The target is a universal stress protein from Actinoplanes, or possibly one domain of it.

Target sequence: MISSRVVLCGVDGSTTSLRAAMYAAGIARRERCRLVVAYVIAPGPFEWAVMGGGGLLAQLRAELSRTVEAEVRALVEDCPGTVTFVSRVGRPTDCLSAIADEVRADMVVVGVSRGWRRRCGVSVAAGLIRVGRWPVVVVP

Its binding site is mostly helical. One stretch supplies Thr15, Leu18, Met22, Tyr23 and the positively charged Arg19, Arg29 and Arg30. Another runs from Thr67 to Leu75 and leads into a loop bearing the acidic Glu77 and Asp78.

The binder was a 116-residue nanobody, numbered sequentially along its chain.

Starting design: QVQLVESGGGLVRTGGSLRLSCAASGSDFIIARLKWYRQAPGLQREWIATIYYDGETNYASSVEGRFTGSRENEETVYLYLNNLEPEDTAVYYCEVNIIGRAESYWGQGTQVTVSS

Modelled complex:
């Protein structure tokens, strides 16, 4: 029987985030629970131009989401429970917190922040830990 | 593009052992999941093992206890074939999924022949 528990994994298309998705899938497979993968498109220094084009932004998001979903589903096809893919645009911590509430996540899995985001002190994992409402698994 | 190279096949006597490898060649590909299959002459291809990114392994009942899959690194996976019998004679294939790619990739196969 598939458990009612839910593992939520946040991805942004990076290799690190896809590693996190594979670990989340392993947890879901062994625990026989549901897996929700959330693709969060985070605004950066250049995204205001993209966000300003309503229809164009929606089309770009849809195309990126389809690509990432296909990559994720290839990685998680052996999970015995339901795999749900959702996408959002916004701050990763805010989006993941909202999705975690919506799906009643029992844990949240994310990859380690890398590059300039880590140097600037921005960390999705740290943000989720500060919210303090779910166990957080951080995958290197 | 991604190229998969199976190796390690050969001729061995009953009771012998071999180590098969499957490696993704090219620029820094990461194997997300690898499945081993084999196909004996006149038979359909048979799944025998899955090796996941996190090291978890699953085996077909026909080989469990005798074959062991292990991940060497992000680009290479081994299958150790122990206590081989003539019925293990087959071409062994790997099918891999690569991080960041939706499609799976197949190797060309490596022949294992077990003599009595």
């Amino acid at each position: 029987m598939i458990s009612s528990r839910v593992v939520l994994c946040g991805v942004d298309g990076s290799t690190t985030s896809l590693r996190a998705a594979m670990y989340a899938a392993g947890i879901a497979r062994r625990e026989r629970c549901r897996l929700v993968v959330a693709y969060v498109i985070a605004p950066g220094p250049f995204e205001w131009a993209v966000m300003g084009g309503g229809g164009l932004l929606a089309q770009l998001r849809a195309e990126l989401s389809r690509t990432v979903e296909a990559e994720v589903r290839a990685l998680v096809e052996d999970c015995p429970g339901t795999v749900t893919f959702v996408s959002r645009v916004g701050r990763p911590t805010d989006c993941l917190s909202a999705i975690a509430d919506e799906v009643r996540a029992d844990m949240v899995v994310v990859g380690v922040s890398r590059g300039w985001r880590r140097r600037c002190g921005v960390s999705v994992a740290a943000g989720l830990i500060r919210v303090g409402r779910w166990p957080v698994v951080v995958v290197p | 593009q991604v190229q998969l190279v199976e190796s390690g096949g050969g001729l061995v006597r009953t009771g012998g052992s071999l180590r098969l490898s499957c490696a993704a060649s090219g620029s820094d590909f990461i194997i997300a999941r690898l499945k081993w299959y084999r196909q004996a002459p006149g038979l359909q291809r048979e799944w025998i093992a899955t090796i996941y990114y996190d090291g978890e392994t699953n085996y077909a009942s026909s080989v469990e206890g005798r074959f062991t899959g292990s991940r060497e690194n992000e680009e290479t996976v081994y299958l150790y074939l122990n206590n081989l019998e003539p019925e293990d004679t087959a071409v062994y294939y790997c099918e891999v999924n690569i991080i960041g790619r939706a499609e799976s990739y197949w190797g060309q196969g490596t022949q294992v022949t077990v003599s009595s």

At the outset, its CDR1 loop faced the target's acidic pair, CDR2 lay against the arginine-rich stretch, and CDR3 touched the target's Thr15, Leu18 and Ala70. All structures and outcomes here were computed, and none was measured. Every mutation was made in the binder, starting from the best design so far.

The first variant combined E56D, I99V and G100L, and was predicted to raise affinity for the target. In CDR2, the shorter Asp56 kept a salt bridge to the target's Arg29 but lost the one to Arg30. In CDR3, Val99 shifted from the target's Thr15 and Leu18 to Met22, while Leu100 settled against Leu18 and Glu71, which glycine had only grazed. That added packing may have outweighed the loss of several contacts made by the binder's Arg33. All three mutations were carried forward.

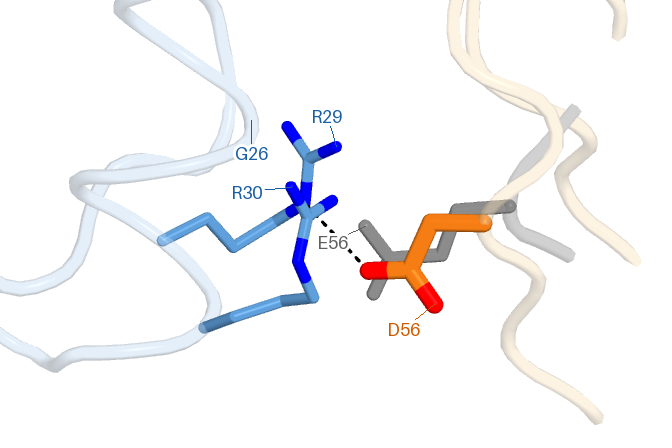
E56D near the target's Gly26, Arg29 and Arg30, with the old side chain in gray, the new one in orange and target residues in blue. Here and below, any dashes link polar atoms that lie close in one sampled model; the text follows the consensus of the predictions, so the two can differ.

Next came R33S, L34A and A102R, and predicted binding went up. In CDR1, Ser33 replaced arginine's salt bridge to the target's Glu77 with a hydrogen bond, and position 34 made no lasting contact before or after. In CDR3, Arg102 reached the target's Ala70 and Glu71, where alanine had no steady hold. A long, positive side chain plausibly suits that acidic neighborhood, though its share of the gain was not isolated. This became the best design so far.

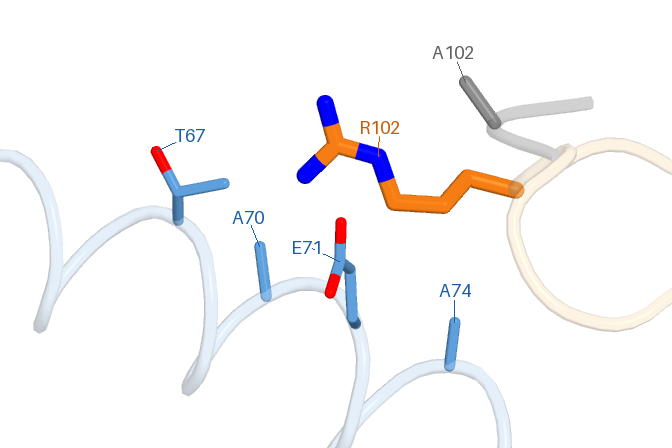
A102R beside the target's Thr67, Ala70, Glu71 and Ala74.

Next to that design, the F29V, S33Y and N97Y variant was modelled to bind about equally well. The binder's Ser33 and Asn97 had both hydrogen-bonded to the target's Glu77, and Asn97 also to the backbone of Ala74. Tyr33 only brushed the surface, but Tyr97 lay against the target's Ala74 and Leu75, perhaps repaying the lost bonds with packing. Position 29 stayed off the interface. The mutations were not kept.

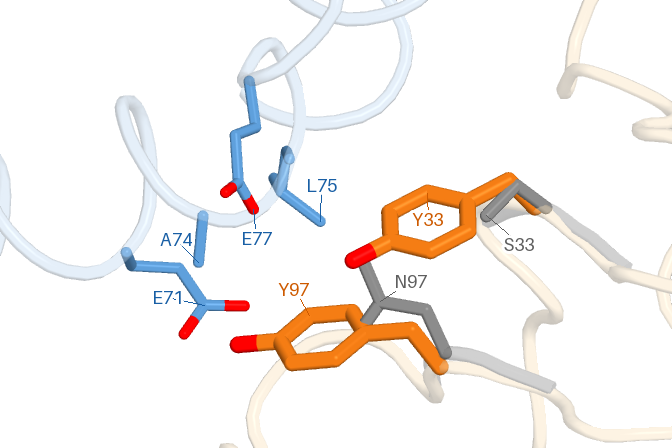
N97Y and S33Y with the target's Glu71, Ala74, Leu75 and Glu77.

With S33Y, N97Y and S104N, computed binding strength seemed level with the best design so far. This time Tyr33 rested on the target's Glu77, and Tyr97 added a hydrogen bond to Glu71 while packing on Ala74 and Leu75. Position 104 made no steady contact, and the binder's Arg102 lost its hold on the target. Gains and losses apparently balanced, and the best design stood.

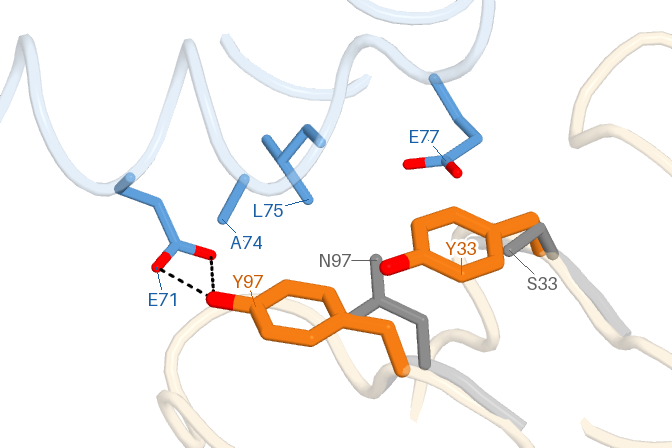
N97Y and S33Y among the target's Glu71, Ala74, Leu75 and Glu77.

Y52T, D54Q and L100T were expected to lower affinity sharply. In CDR2, Tyr52 had packed against the target's Arg29 and Asp78 and hydrogen-bonded to the latter, while Asp54 had touched Tyr23 and formed salt bridges with Arg29 and Arg30. The variant had no reliable binding pose, so its contacts could not be read. Losing a ring, a charge and the packing of Leu100 together was probably too much.

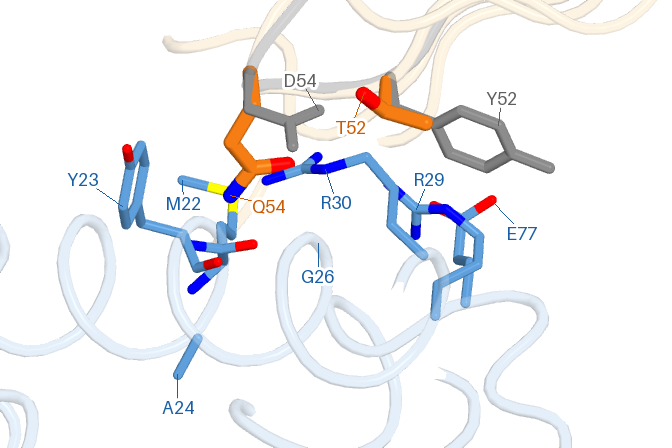
D54Q and Y52T, overlaid on the earlier design's pose, with target residues including Tyr23, Arg29, Arg30 and Glu77.

For K35F, Y53P and D54Q, predicted binding was far down, and the nanobody could not be placed with confidence. Its Lys35 had only skimmed the target's Glu77, but Tyr53 had lain across Arg19 and Met22. Proline offers no comparable surface and restricts the backbone, and glutamine lacks the charge that paired Asp54 with the target's arginines. Either could have unsettled CDR2.

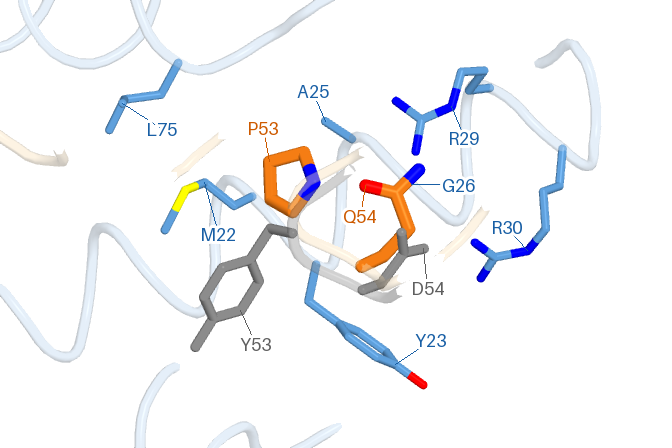
D54Q and Y53P, set on the earlier design's pose, with target residues including Met22, Tyr23, Arg29 and Arg30.

Compared with the best design so far, the Y53F, N97Y and R102A variant was predicted to bind worse. Phe53 preserved tyrosine's packing on the target's Arg19 and Met22, and Tyr97 again covered Ala74 and Leu75. Ala102, however, hardly reached the target's Glu71, and the binder's Val99 slipped off Leu75. The missing arginine is one candidate for the decline, although the lost hydroxyl at 53 cannot be excluded.

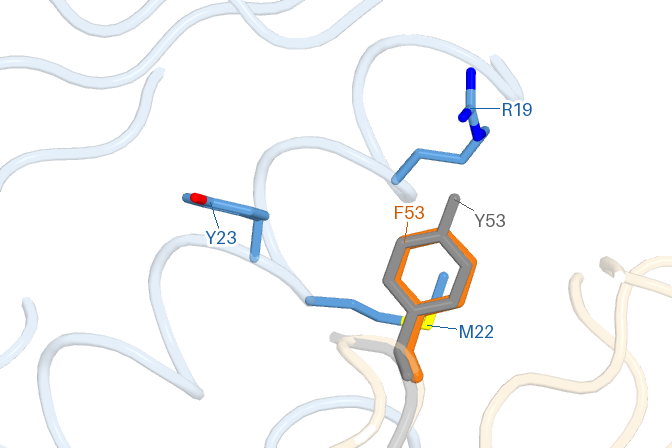
Y53F against the target's Arg19, Met22 and Tyr23.

Modelled binding for T57A, N97R and L100G appeared unchanged. Position 57 sat outside the interface. Arg97 kept asparagine's hydrogen bond to the backbone of the target's Ala74 but not the one to Glu77, and Gly100 gave up leucine's packing on Leu18 and Glu71. The contacts do not explain why these losses cost so little. The variant was not carried forward.

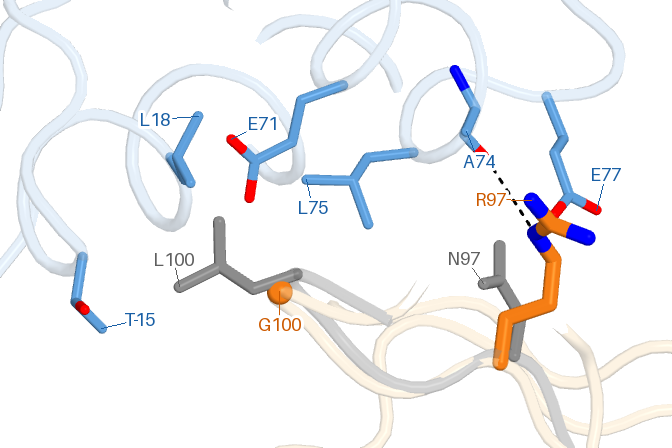
N97R and L100G with the target's Thr15, Leu18, Glu71, Ala74, Leu75 and Glu77.

Y52F, Y53G and R102Q were expected to cut affinity steeply, and no convincing pose emerged. Phenylalanine at 52 could not supply tyrosine's hydrogen bond to the target's Asp78, glycine at 53 left no side chain to cover Arg19 and Met22, and glutamine at 102 removed the charge near Glu71. Stripping the ring from 53 was the most drastic change and is a reasonable suspect.

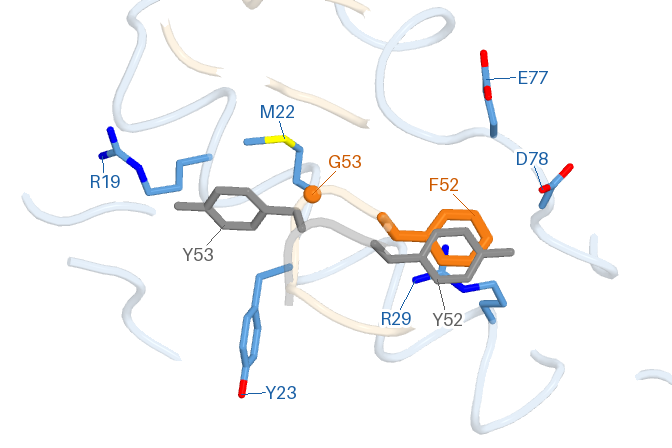
Y52F and Y53G near the target's Arg19, Met22, Tyr23, Arg29, Glu77 and Asp78.

D56E, L100G and R102A restored three starting residues, and computed binding went down. Glu56 regained its salt bridge to the target's Arg30, but Gly100 and Ala102 made no steady contact, abandoning the packing on Leu18, Ala70 and Glu71. Since L100G had been tolerated in a variant that retained Arg102, the arginine may matter more, or the two side chains may cover for each other.

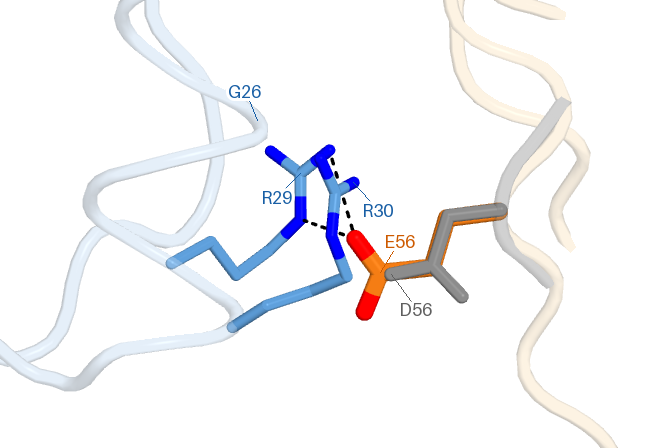
D56E beside the target's Gly26, Arg29 and Arg30.

The Y53M, D54I and N97K variant was predicted to bind much worse than the best design so far, with no dependable pose. Methionine is hydrophobic but lacks the flat face that Tyr53 presented to the target's Arg19 and Met22. Isoleucine put a nonpolar group where Asp54 had met Arg29 and Arg30. Other replacements for the binder's Asn97 had been tolerated, so the CDR2 mutations seem the likelier cause.

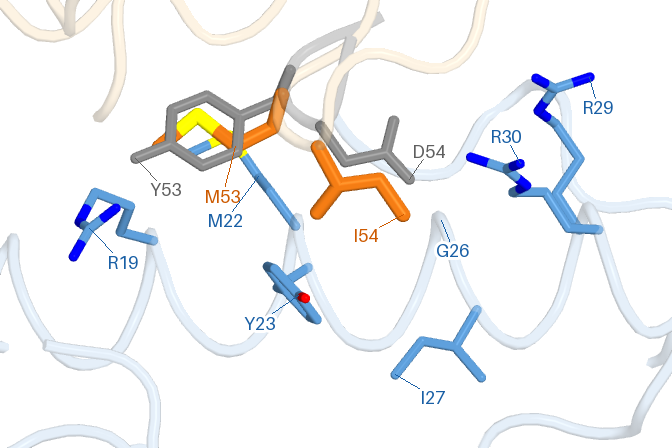
D54I and Y53M with target residues including Arg19, Met22, Tyr23, Arg29 and Arg30.

With Y52D, Y53M and D54T, expected binding strength was far lower, and the pose was uncertain. All three mutations fell in CDR2, removing both rings and the charge at 54. Aspartate at 52 might seem a match for the target's Arg29, but Tyr52 had also bonded to Asp78, which would tend to repel another acid.

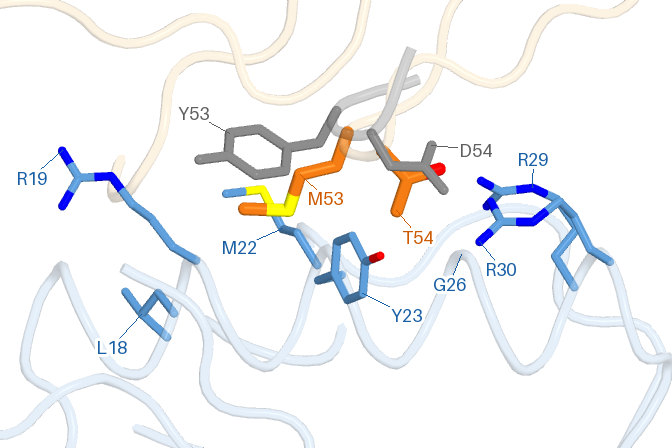
D54T and Y53M, overlaid on the earlier design's pose, with target residues including Arg19, Met22, Tyr23, Arg29 and Arg30.

Y52E, Y53I and L100H were predicted to weaken binding greatly, leaving no trustworthy pose. Glutamate again brought an acid to the position facing the target's Asp78, isoleucine replaced the ring over Arg19 and Met22, and histidine put a more polar group by Leu18. The binder's Asp54 was still present, so its charge alone was apparently not enough.

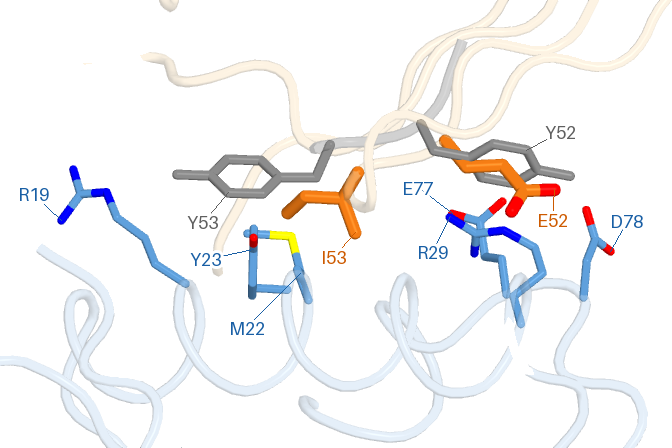
Y53I and Y52E, set on the earlier design's pose, with the target's Arg19, Met22, Tyr23, Arg29, Glu77 and Asp78.

For A32M, S33K and Y52F, modelled binding was down. Met32 packed on the target's Ala74 and Leu75, where alanine had done little, and Lys33 formed salt bridges with Glu77 and Asp78. Phe52 kept tyrosine's packing but lost the hydrogen bond to Asp78. The binder's Asn97 also lost its hydrogen bonds, and Arg102 left the target's Ala70. The larger CDR1 side chains may have gained their contacts at CDR3's expense.

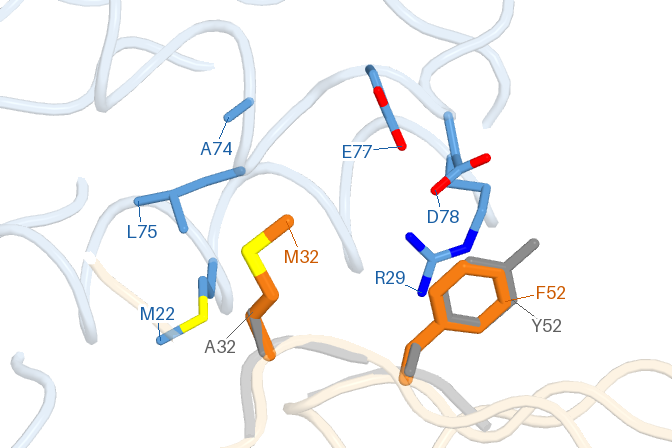
Y52F and A32M with the target's Met22, Arg29, Ala74, Leu75, Glu77 and Asp78.

The D28S, N97R and E103R variant was computed to bind about as well as the best design so far. Positions 28 and 103 had no steady contact in either form, which probably explains why their charges could change so freely. Arg97 again held the backbone of the target's Ala74 without bonding to Glu77, and the binder's Val99 picked up Leu18. Nothing was carried forward.

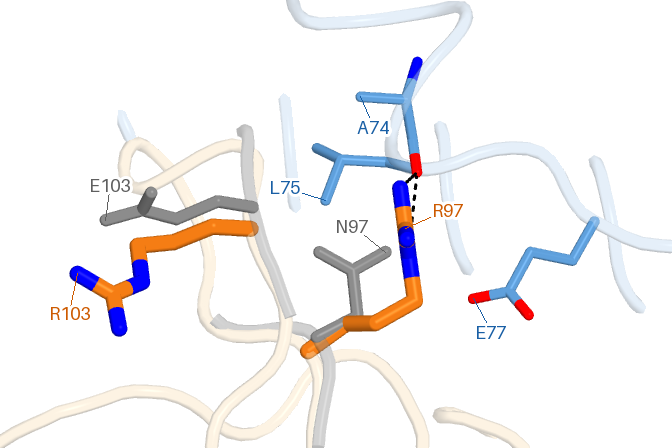
N97R and E103R near the target's Ala74, Leu75 and Glu77.

Predicted binding strength for I30D, Y53T and D56Y was far lower, with no credible pose. The binder's Ile30 had only lightly touched the target's Thr15, Arg19 and Met22. Threonine removed the ring at 53, and tyrosine at 56 removed the acid that paired with the target's Arg29. Once again, CDR2 had lost both packing and charge, the likely source of the drop.

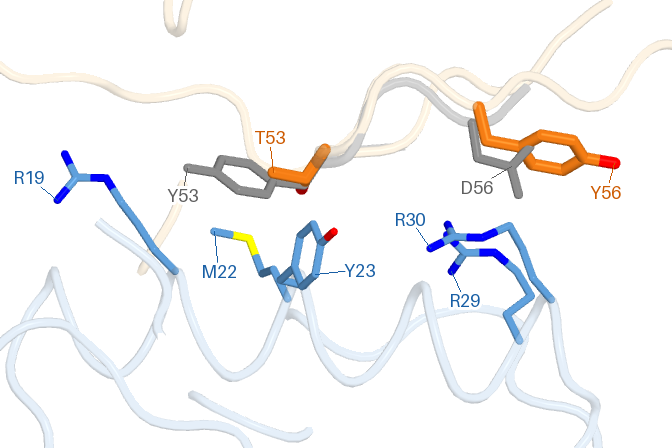
Y53T and D56Y, overlaid on the earlier design's pose, with the target's Arg19, Met22, Tyr23, Arg29 and Arg30.

D56E, V99L and L100F were expected to leave affinity about intact. Glu56 bridged to both the target's Arg29 and Arg30, Leu99 traded Met22 for Leu18 while keeping Leu75, and Phe100 extended leucine's packing to Thr15. This patch seemed to accept larger hydrophobic side chains without rewarding them, and the mutations were not kept.

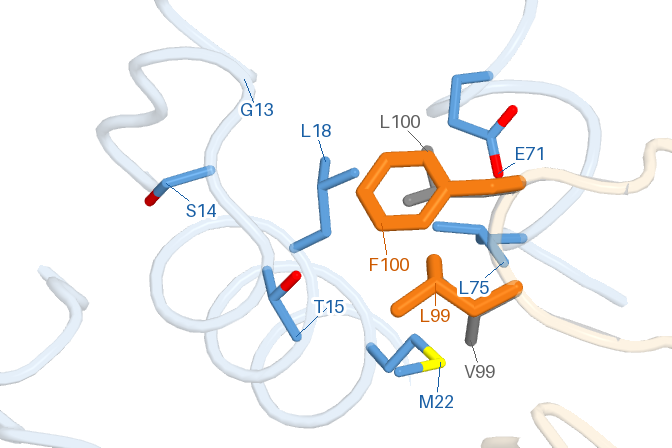
L100F and V99L with target residues including Thr15, Leu18, Met22, Glu71 and Leu75.

The best design overall was therefore the second variant, carrying R33S, L34A, E56D, I99V, G100L and A102R. It had a confidently modelled interface and was predicted to bind far better than the starting design.

Final design: QVQLVESGGGLVRTGGSLRLSCAASGSDFIIASAKWYRQAPGLQREWIATIYYDGDTNYASSVEGRFTGSRENEETVYLYLNNLEPEDTAVYYCEVNIVLRRESYWGQGTQVTVSS

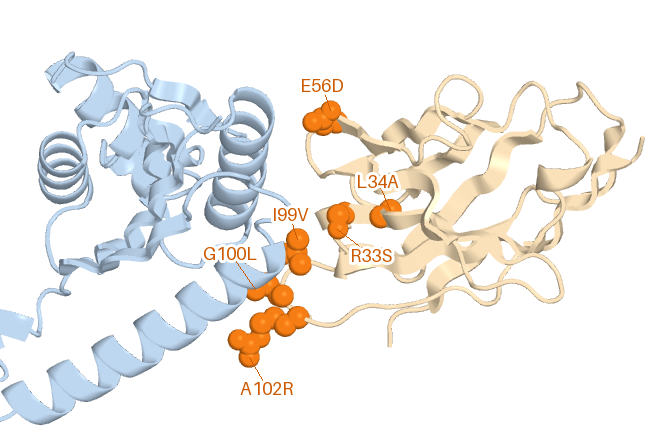
The whole final complex, with the target in pale blue, the binder in pale orange and side chains that differ from the start as orange spheres.

For this target, the predictions favor an aromatic and acidic CDR2: Tyr52 against the target's Arg29 and Asp78, Tyr53 over Arg19 and Met22, Asp54 by Arg29 and Arg30, and either aspartate or glutamate at 56. Every large predicted loss involved removing a ring at 52 or 53 along with another CDR2 contact residue. Phenylalanine at either position could preserve the packing, but appeared only in variants predicted to be weaker. The binder's framework Glu74, which paired with the target's Arg19, was never varied.

In CDR3, the predictions favor hydrophobic side chains at 99 and 100, facing the target's Leu18, Met22 and Leu75, and arginine at 102 near Glu71. Position 97 accepted asparagine, tyrosine or arginine beside the target's Ala74, and serine sufficed at 33 in CDR1. Because mutations always came in groups, these preferences are inferences. They argue against stripping CDR2 of its rings or acids, placing an acid opposite the target's Asp78, shrinking the binder's Arg102 to alanine, or assuming that an extra salt bridge will make a better design.